User: I have two sequences and want to learn what makes one protein bind the other better. The target is a CYTH domain-containing protein from Alphaproteobacteria, possibly just one domain of it: MALEVERKYLVVNDTWRGEAAASRHIEDHLIARFEGGKARVRLCEDQPTLTLKGERHGAARSEYHVSLTSDDAQGIISEFAKGPGLEKLRHEVKVGEHLWQVDEYLGPLLGLVTAEIELGAESEDFDIPEWTGREITGDTRLSSAVLAEASRDPNGAAQIITLYGVNAVGGSND
The binder is a 79-residue minibinder, and this is the starting design: GEEEEEEKLLKRVVREIFRVILAFMLGRISFVEALRRLVEIYRKYKAAVEGSPYLEILFRMYFLNAYEFLKEIRRQKRR

Folding the sequences together gives this model.
Amino acid sequence: MALEVERKYLVVNDTWRGEAAASRHIEDHLIARFEGGKARVRLCEDQPTLTLKGERHGAARSEYHVSLTSDDAQGIISEFAKGPGLEKLRHEVKVGEHLWQVDEYLGPLLGLVTAEIELGAESEDFDIPEWTGREITGDTRLSSAVLAEASRDPNGAAQIITLYGVNAVGGSND
Amino acid sequence: GEEEEEEKLLKRVVREIFRVILAFMLGRISFVEALRRLVEIYRKYKAAVEGSPYLEILFRMYFLNAYEFLKEIRRQKRR
């Protein structure tokens, strides 16, 4: 099944930490952007994958994952990625019947925390945890491409953290 | 005065970061645990550096350098 339905939020406090498990280090390397999609290589627990993402329609988009050898992953990153990867700690947090993924960004974006929930359908009901803030599903100001570019520019990264970081003054809706 | 207190704050941050790096170098904690502890230190002190642009820059540079150093250690460990 290639279609993924997910919603994404800023995280605004630390109360999720007591329920967090299965922490993993993730490096995402943007390889290509094209009309209607993008490709990335993800490094996680020595299991590199190539991911192709289709065009977003609301909360849904198609995603295709292909396992890579380590040599292929490194070669693809070396040849096609632009600059260092976007890095984060990903934690799993169970809220009722749903599993949330809380991402703590690392490096220049330290201080930015987001959360995602994968749904079976766009209309699926779920409880919104009190540690979430503004929904950022499909918000291009916080797309992976924008974040990766900001991480290569200390001033850009600082602005992101000021506007959207945990305890940020400007963390309310746009 | 204020410069003295800022120096004491930064020295505490550096000391805590060093303990994480040392624990990882000695194999006492995993790479993921080292990263988690760096984030904990950041969270512990970030409010104290807000409002001082120079202090904020140094503070963030300490964590960036620590993160890069942890990655270099990991590369050398071959695990």
Where do they meet, and how far can I trust the answers?

Expert: Every structure and every verdict on binding here is computed, not measured. In the starting model, helices 2 and 3 of the binder lie on the target. Binder Phe31 and Leu35 rest against target His25, and Leu35 also reaches Leu89. Binder Tyr42, Phe63 and Leu64 cover the target loop around Gly107, Pro108 and Leu110. Binder Tyr67 sits between that loop and the strand residues His25 and Glu87, while Lys71 and Arg74 pair with Glu87 and Glu27. The starting design is the first template, and a change is kept only if it beats the template of the moment.

User: Start with R43Q, on helix 2. What happens when that charge goes?

Expert: The design is level with the template by the score, so Arg43 stays. Arg43 forms a salt bridge with target Asp14 but also lies against Arg17, which carries the same charge. Gln43 only grazes Asp14, Arg17 and Glu104. Perhaps losing the attraction and losing the repulsion roughly cancel.

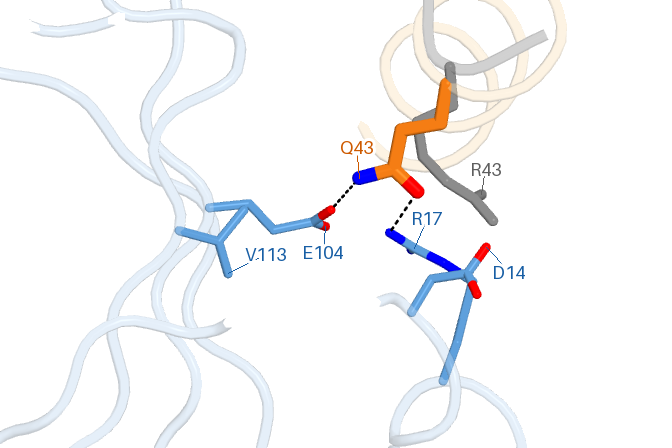
R43Q on the binder, old side chain gray and new one orange, with target residues Asp14, Arg17, Glu104 and Val113 in blue. Here and below, any dashes link polar atoms that lie close in one sampled model; only those that persist from model to model count as bonds in the text.

User: And R43F/K46R, two changes on the same helix?

Expert: This design is superior by the score, and both changes carry forward into the new template. Phe43 gives up the contacts with Asp14 and Arg17 and settles on target Gly111, Val113 and Val166. Lys46 has no steady contact, and Arg46 merely grazes Ala168. An aromatic side chain suits a patch with two valines, which may explain the gain, but this design alone cannot divide the credit between the two changes.

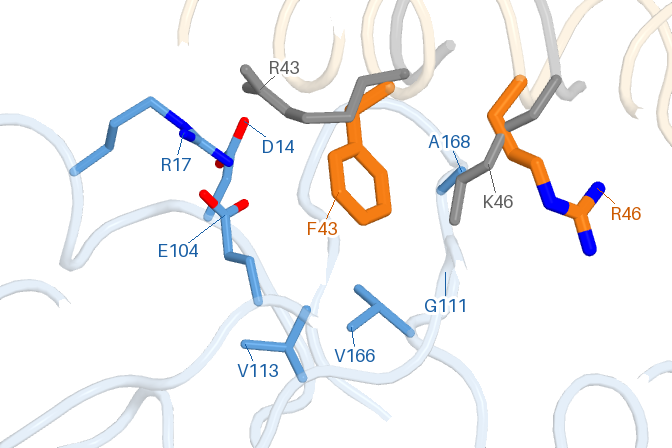
R43F/K46R on the binder, with target residues Asp14, Arg17, Glu104, Gly111, Val113, Val166 and Ala168.

User: Take V32M on that template. Val32 touches only target Ser23, so does a longer side chain help?

Expert: It is far inferior by the score, and Val32 stays. Met32 does reach more of the target, touching Ser23, Arg24, His25 and Leu89. Elsewhere, though, binder Val39 loses its contact with Glu104, and Glu40 loses its salt bridge with Arg17. The likely trouble is size: the bulkier side chain seems to cost the helix some of its other contacts.

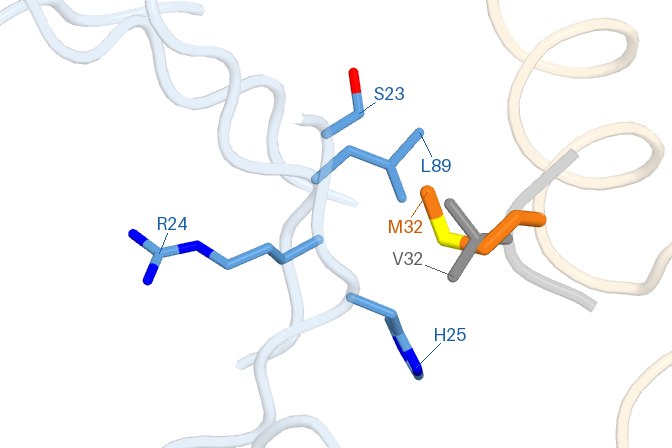
V32M on the binder, with target residues Ser23, Arg24, His25 and Leu89.

User: What about F63N/Y67W, both on helix 3?

Expert: Far inferior again, so neither change is kept. Asn63 still touches target Leu110, as Phe63 does, but it is smaller and polar beside a greasy residue. Trp67 keeps the packing on Glu87, Leu106 and Gly107 and adds Pro108, yet loses Tyr67's hydrogen bond to Glu87. Either loss could matter, and the pair leaves the blame undivided.

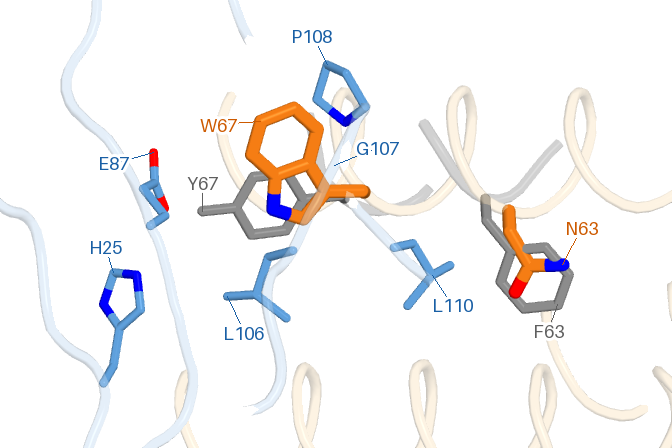
F63N/Y67W on the binder, with target residues His25, Glu87, Leu106, Gly107, Pro108 and Leu110.

User: Now E2R, far off on helix 1?

Expert: By the score it is level with the template, which stays unchanged. Neither Glu2 nor Arg2 has a steady contact with the target. Reversing a charge so far from the interface would be expected to matter little.

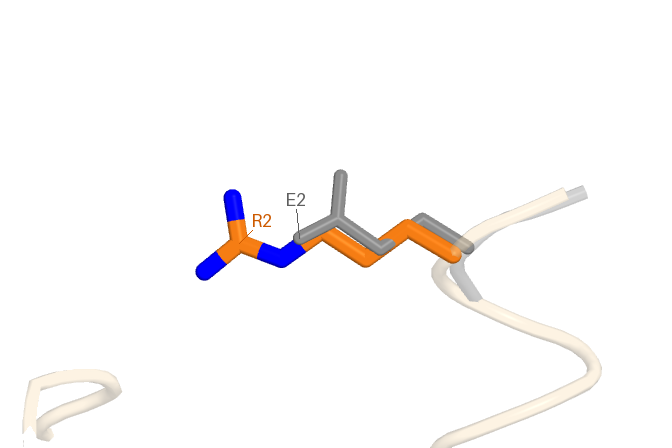
E2R on the binder's helix 1, with no target residue close enough to be drawn.

User: R46K puts the original lysine back while Phe43 remains. Does that tell us anything?

Expert: It does, because the two designs are level by the score; the template keeps Arg46. Arg46 grazes Ala168, whereas Lys46 hydrogen-bonds to the backbone of target Val166. Both side chains are long and positively charged, so similar behavior is plausible. This variant is also the starting design with R43F alone, so the earlier gain appears to rest mostly on Phe43.

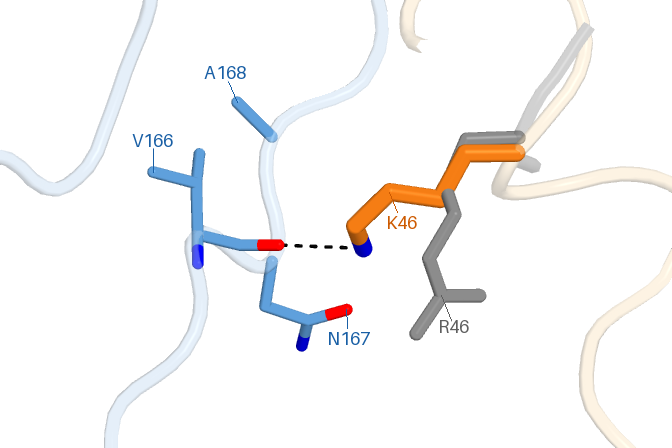
R46K on the binder, with target residues Val166, Asn167 and Ala168.

User: Then E40A, which removes the partner of target Arg17?

Expert: Level once more, and Glu40 stays. Glu40 lies against Arg17 and forms a salt bridge with it; Ala40 has no steady contact at all. The prediction loses an ionic pair without a clear penalty, perhaps because the pair adds little overall.

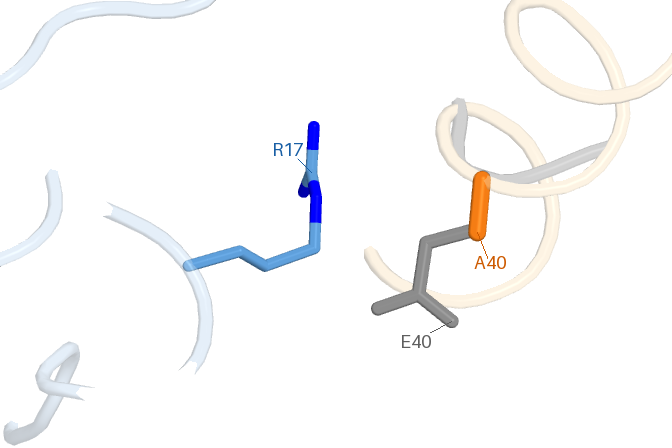
E40A on the binder, with target residue Arg17.

User: How does V39I/Y67W do, with a slightly larger side chain on helix 2 and tryptophan back at 67?

Expert: The design is inferior by the score, and both changes are dropped. Ile39 keeps Val39's contacts with target Glu104 and Leu110 and adds Leu89 and Leu106. Trp67 holds the packing on Glu87, Leu106 and Gly107 but again lacks the hydrogen bond to Glu87, and Glu40 loses its contact with Arg17. The missing hydrogen bond is a reasonable suspect, though Ile39 cannot be judged separately.

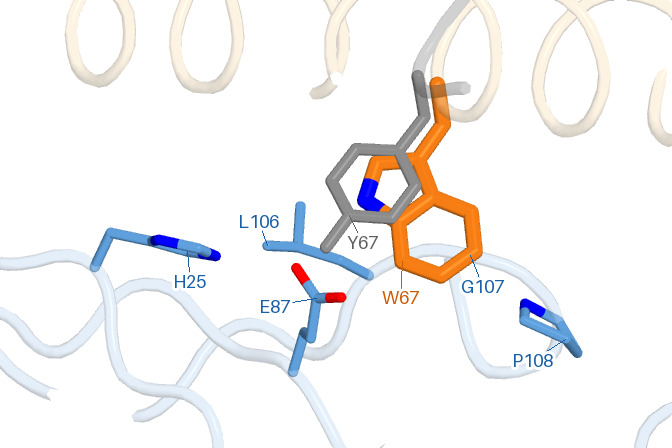
The Y67W part of V39I/Y67W on the binder, with target residues His25, Glu87, Leu106, Gly107 and Pro108.

User: Next, R74Y on helix 3. Arg74 bridges to Glu27 in the starting model, so is it still doing that?

Expert: No, in the current template it only grazes target His25. R74Y is superior by the score, and Tyr74 joins Phe43 and Arg46 in the new template. Tyr74 itself has no steady contact with the target. Nearby, binder Arg75 now forms a salt bridge with Glu27, while Glu68 comes close to Glu87, a pairing of like charges. These contacts do not clearly explain the gain.

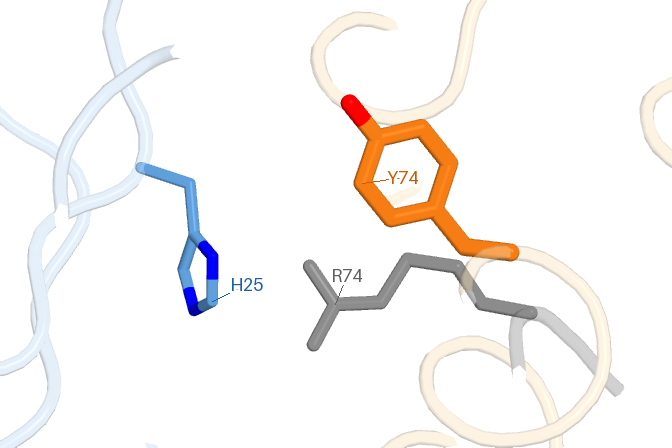
R74Y on the binder, with target residue His25.

User: With that template, what does R36F do? Arg36 lies against target Leu89 and His91.

Expert: It is far inferior by the score, so Arg36 stays. The model gives no trustworthy placement for this variant, and new contacts cannot be read from it. Phenylalanine could pack on Leu89, but it lacks arginine's positive charge and polar reach, which may be what this spot needs.

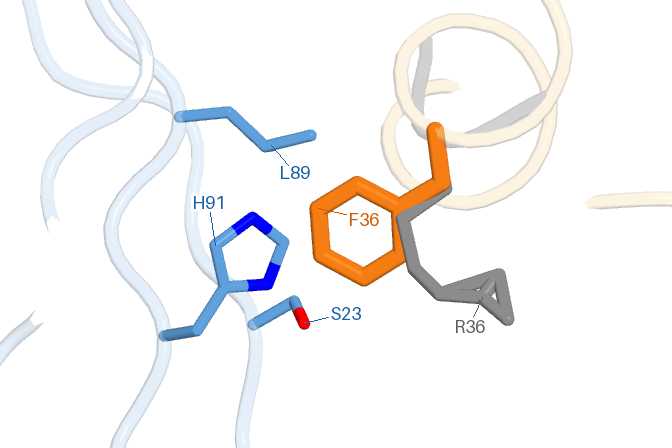
R36F on the binder, laid onto the earlier design's pose, with target residues Ser23, Leu89 and His91.

User: And V39A, trimming the side chain that touches Glu104 and Leu110?

Expert: Far inferior, and Val39 is retained. Ala39 barely reaches Glu104 and no longer touches Leu110. The salt bridges from binder Glu40 to Arg17 and from Arg75 to Glu27 vanish too. Alanine is probably too small to fill the space beside Leu110.

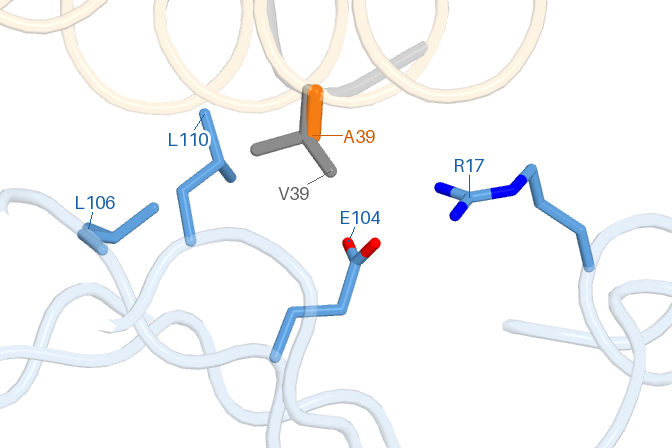
V39A on the binder, with target residues Arg17, Glu104, Leu106 and Leu110.

User: What of L64M/Y67N, again on helix 3?

Expert: That design is inferior by the score, and the template stands. Met64 keeps Leu64's contacts with target Gly107 and Pro108. Asn67 keeps a hydrogen bond to Glu87 but loses the one to His25, along with the packing on Glu87, Leu106 and Gly107. Losing the aromatic ring is a likely cause, though the two changes were made together.

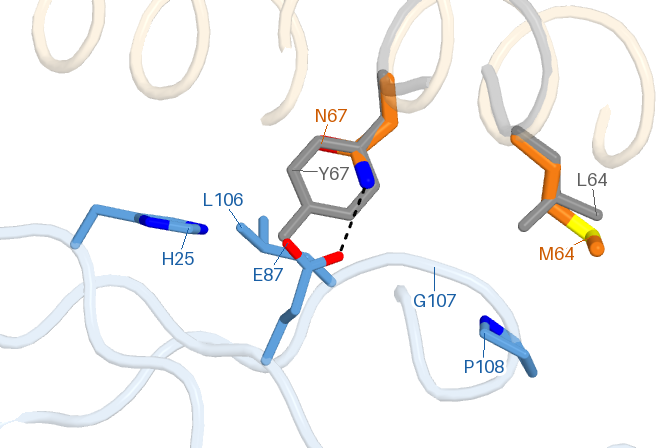
L64M/Y67N on the binder, with target residues His25, Glu87, Leu106, Gly107 and Pro108.

User: Y42H/Y67W alters two tyrosines. How does it fare?

Expert: It is far inferior by the score, and both tyrosines stay. Tyr42 packs on target Leu110 and Gly111, while Tyr67 hydrogen-bonds to His25 and Glu87 and packs on the loop. Neither new side chain has a dependable position in the model. Histidine is smaller and more polar than tyrosine beside Leu110, but its share of the loss is unknown.

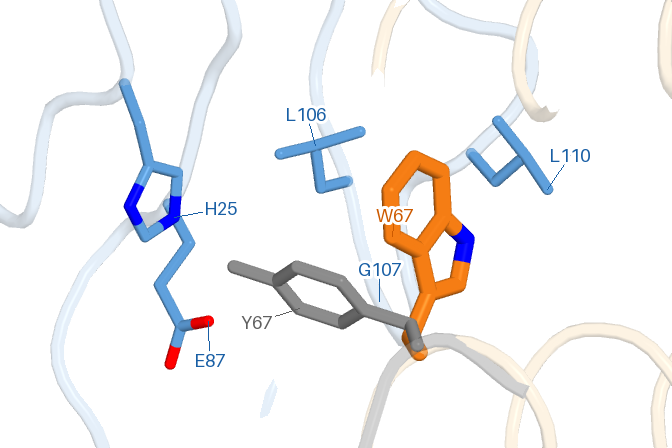
The Y67W part of Y42H/Y67W on the binder, laid onto the earlier design's pose, with target residues His25, Glu87, Leu106, Gly107 and Leu110.

User: Can we see Y67W by itself?

Expert: Alone, it is also far inferior by the score, so Tyr67 remains. The pose is again too uncertain to show what Trp67 touches. Tryptophan is aromatic too, but it is larger and has no hydroxyl group, so it may not replace Tyr67's polar contacts with His25 and Glu87. This single change shows that Trp67 is enough to spoil the current template; it still leaves the shares of F63N, V39I and Y42H open.

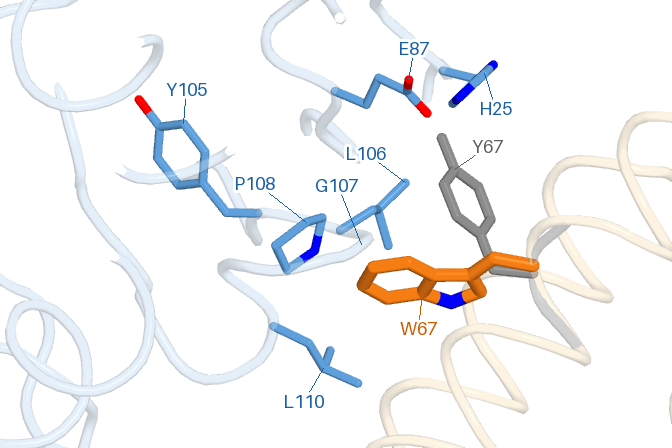
Y67W on the binder, laid onto the earlier design's pose, with target residues His25, Glu87, Tyr105, Leu106, Gly107, Pro108 and Leu110.

User: And K71Y, where lysine pairs with target Glu87?

Expert: It is inferior by the score, and Lys71 stays. Tyr71 packs on His25 and hydrogen-bonds to Glu27, but the salt bridge with Glu87 is gone. Tyr67 also loses its contact with Gly107, and Arg75 its salt bridge with Glu27. A neutral side chain cannot replace lysine's charge beside Glu87, which probably contributes.

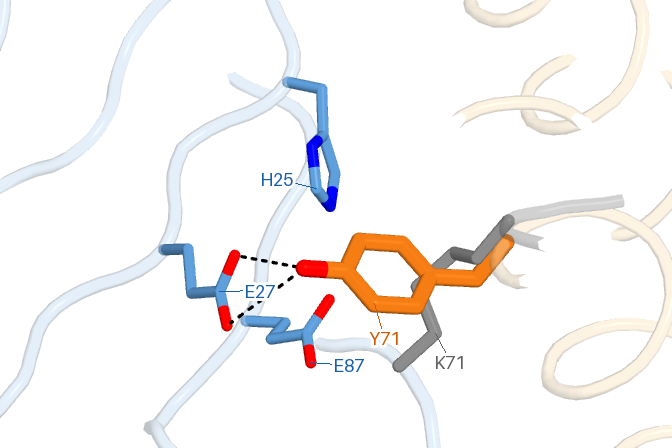
K71Y on the binder, with target residues His25, Glu27 and Glu87.

User: Which design comes out on top?

Expert: The best is the template carrying R43F, K46R and R74Y, superior to the starting design by the score. Its full sequence is: GEEEEEEKLLKRVVREIFRVILAFMLGRISFVEALRRLVEIYFKYRAAVEGSPYLEILFRMYFLNAYEFLKEIYRQKRR

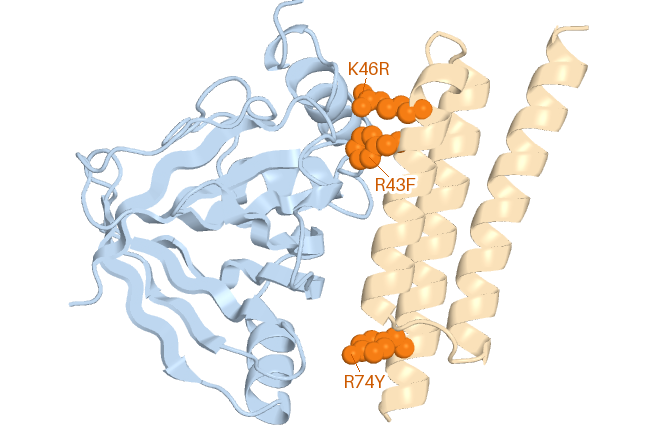
The whole final complex, target pale blue and binder pale orange, with the side chains that differ from the start as orange spheres.

User: So what does this target want from a binder?

Expert: The predictions favor a greasy face on helix 2. Position 43 does best with Phe, against Gly111, Val113 and Val166. Position 39 wants more bulk than Ala beside Leu110; Val serves, and Ile was seen only alongside Y67W. Position 32, near Ser23, favors compact Val over Met. Position 36 favors Arg over Phe beside Leu89 and His91.

On helix 3, Tyr67 stands out, combining ring packing on the 106–107 loop with hydrogen bonds to His25 and Glu87. Trp fails there alone, and Asn did poorly alongside L64M. Position 71 favors a positive charge facing Glu87. Phe63 and Tyr42 both touch Leu110 and are sensible to keep, but their replacements were never tried alone.

Some positions look forgiving: Arg or Lys at 46, Glu or Ala at 40, Glu or Arg at 2. Tyr74 is favored for reasons the contacts do not show. The predictions advise against swapping Tyr67 for Trp, shrinking Val39 to Ala, or assuming that more contacts make a better design: Met32 gained several and still did far worse.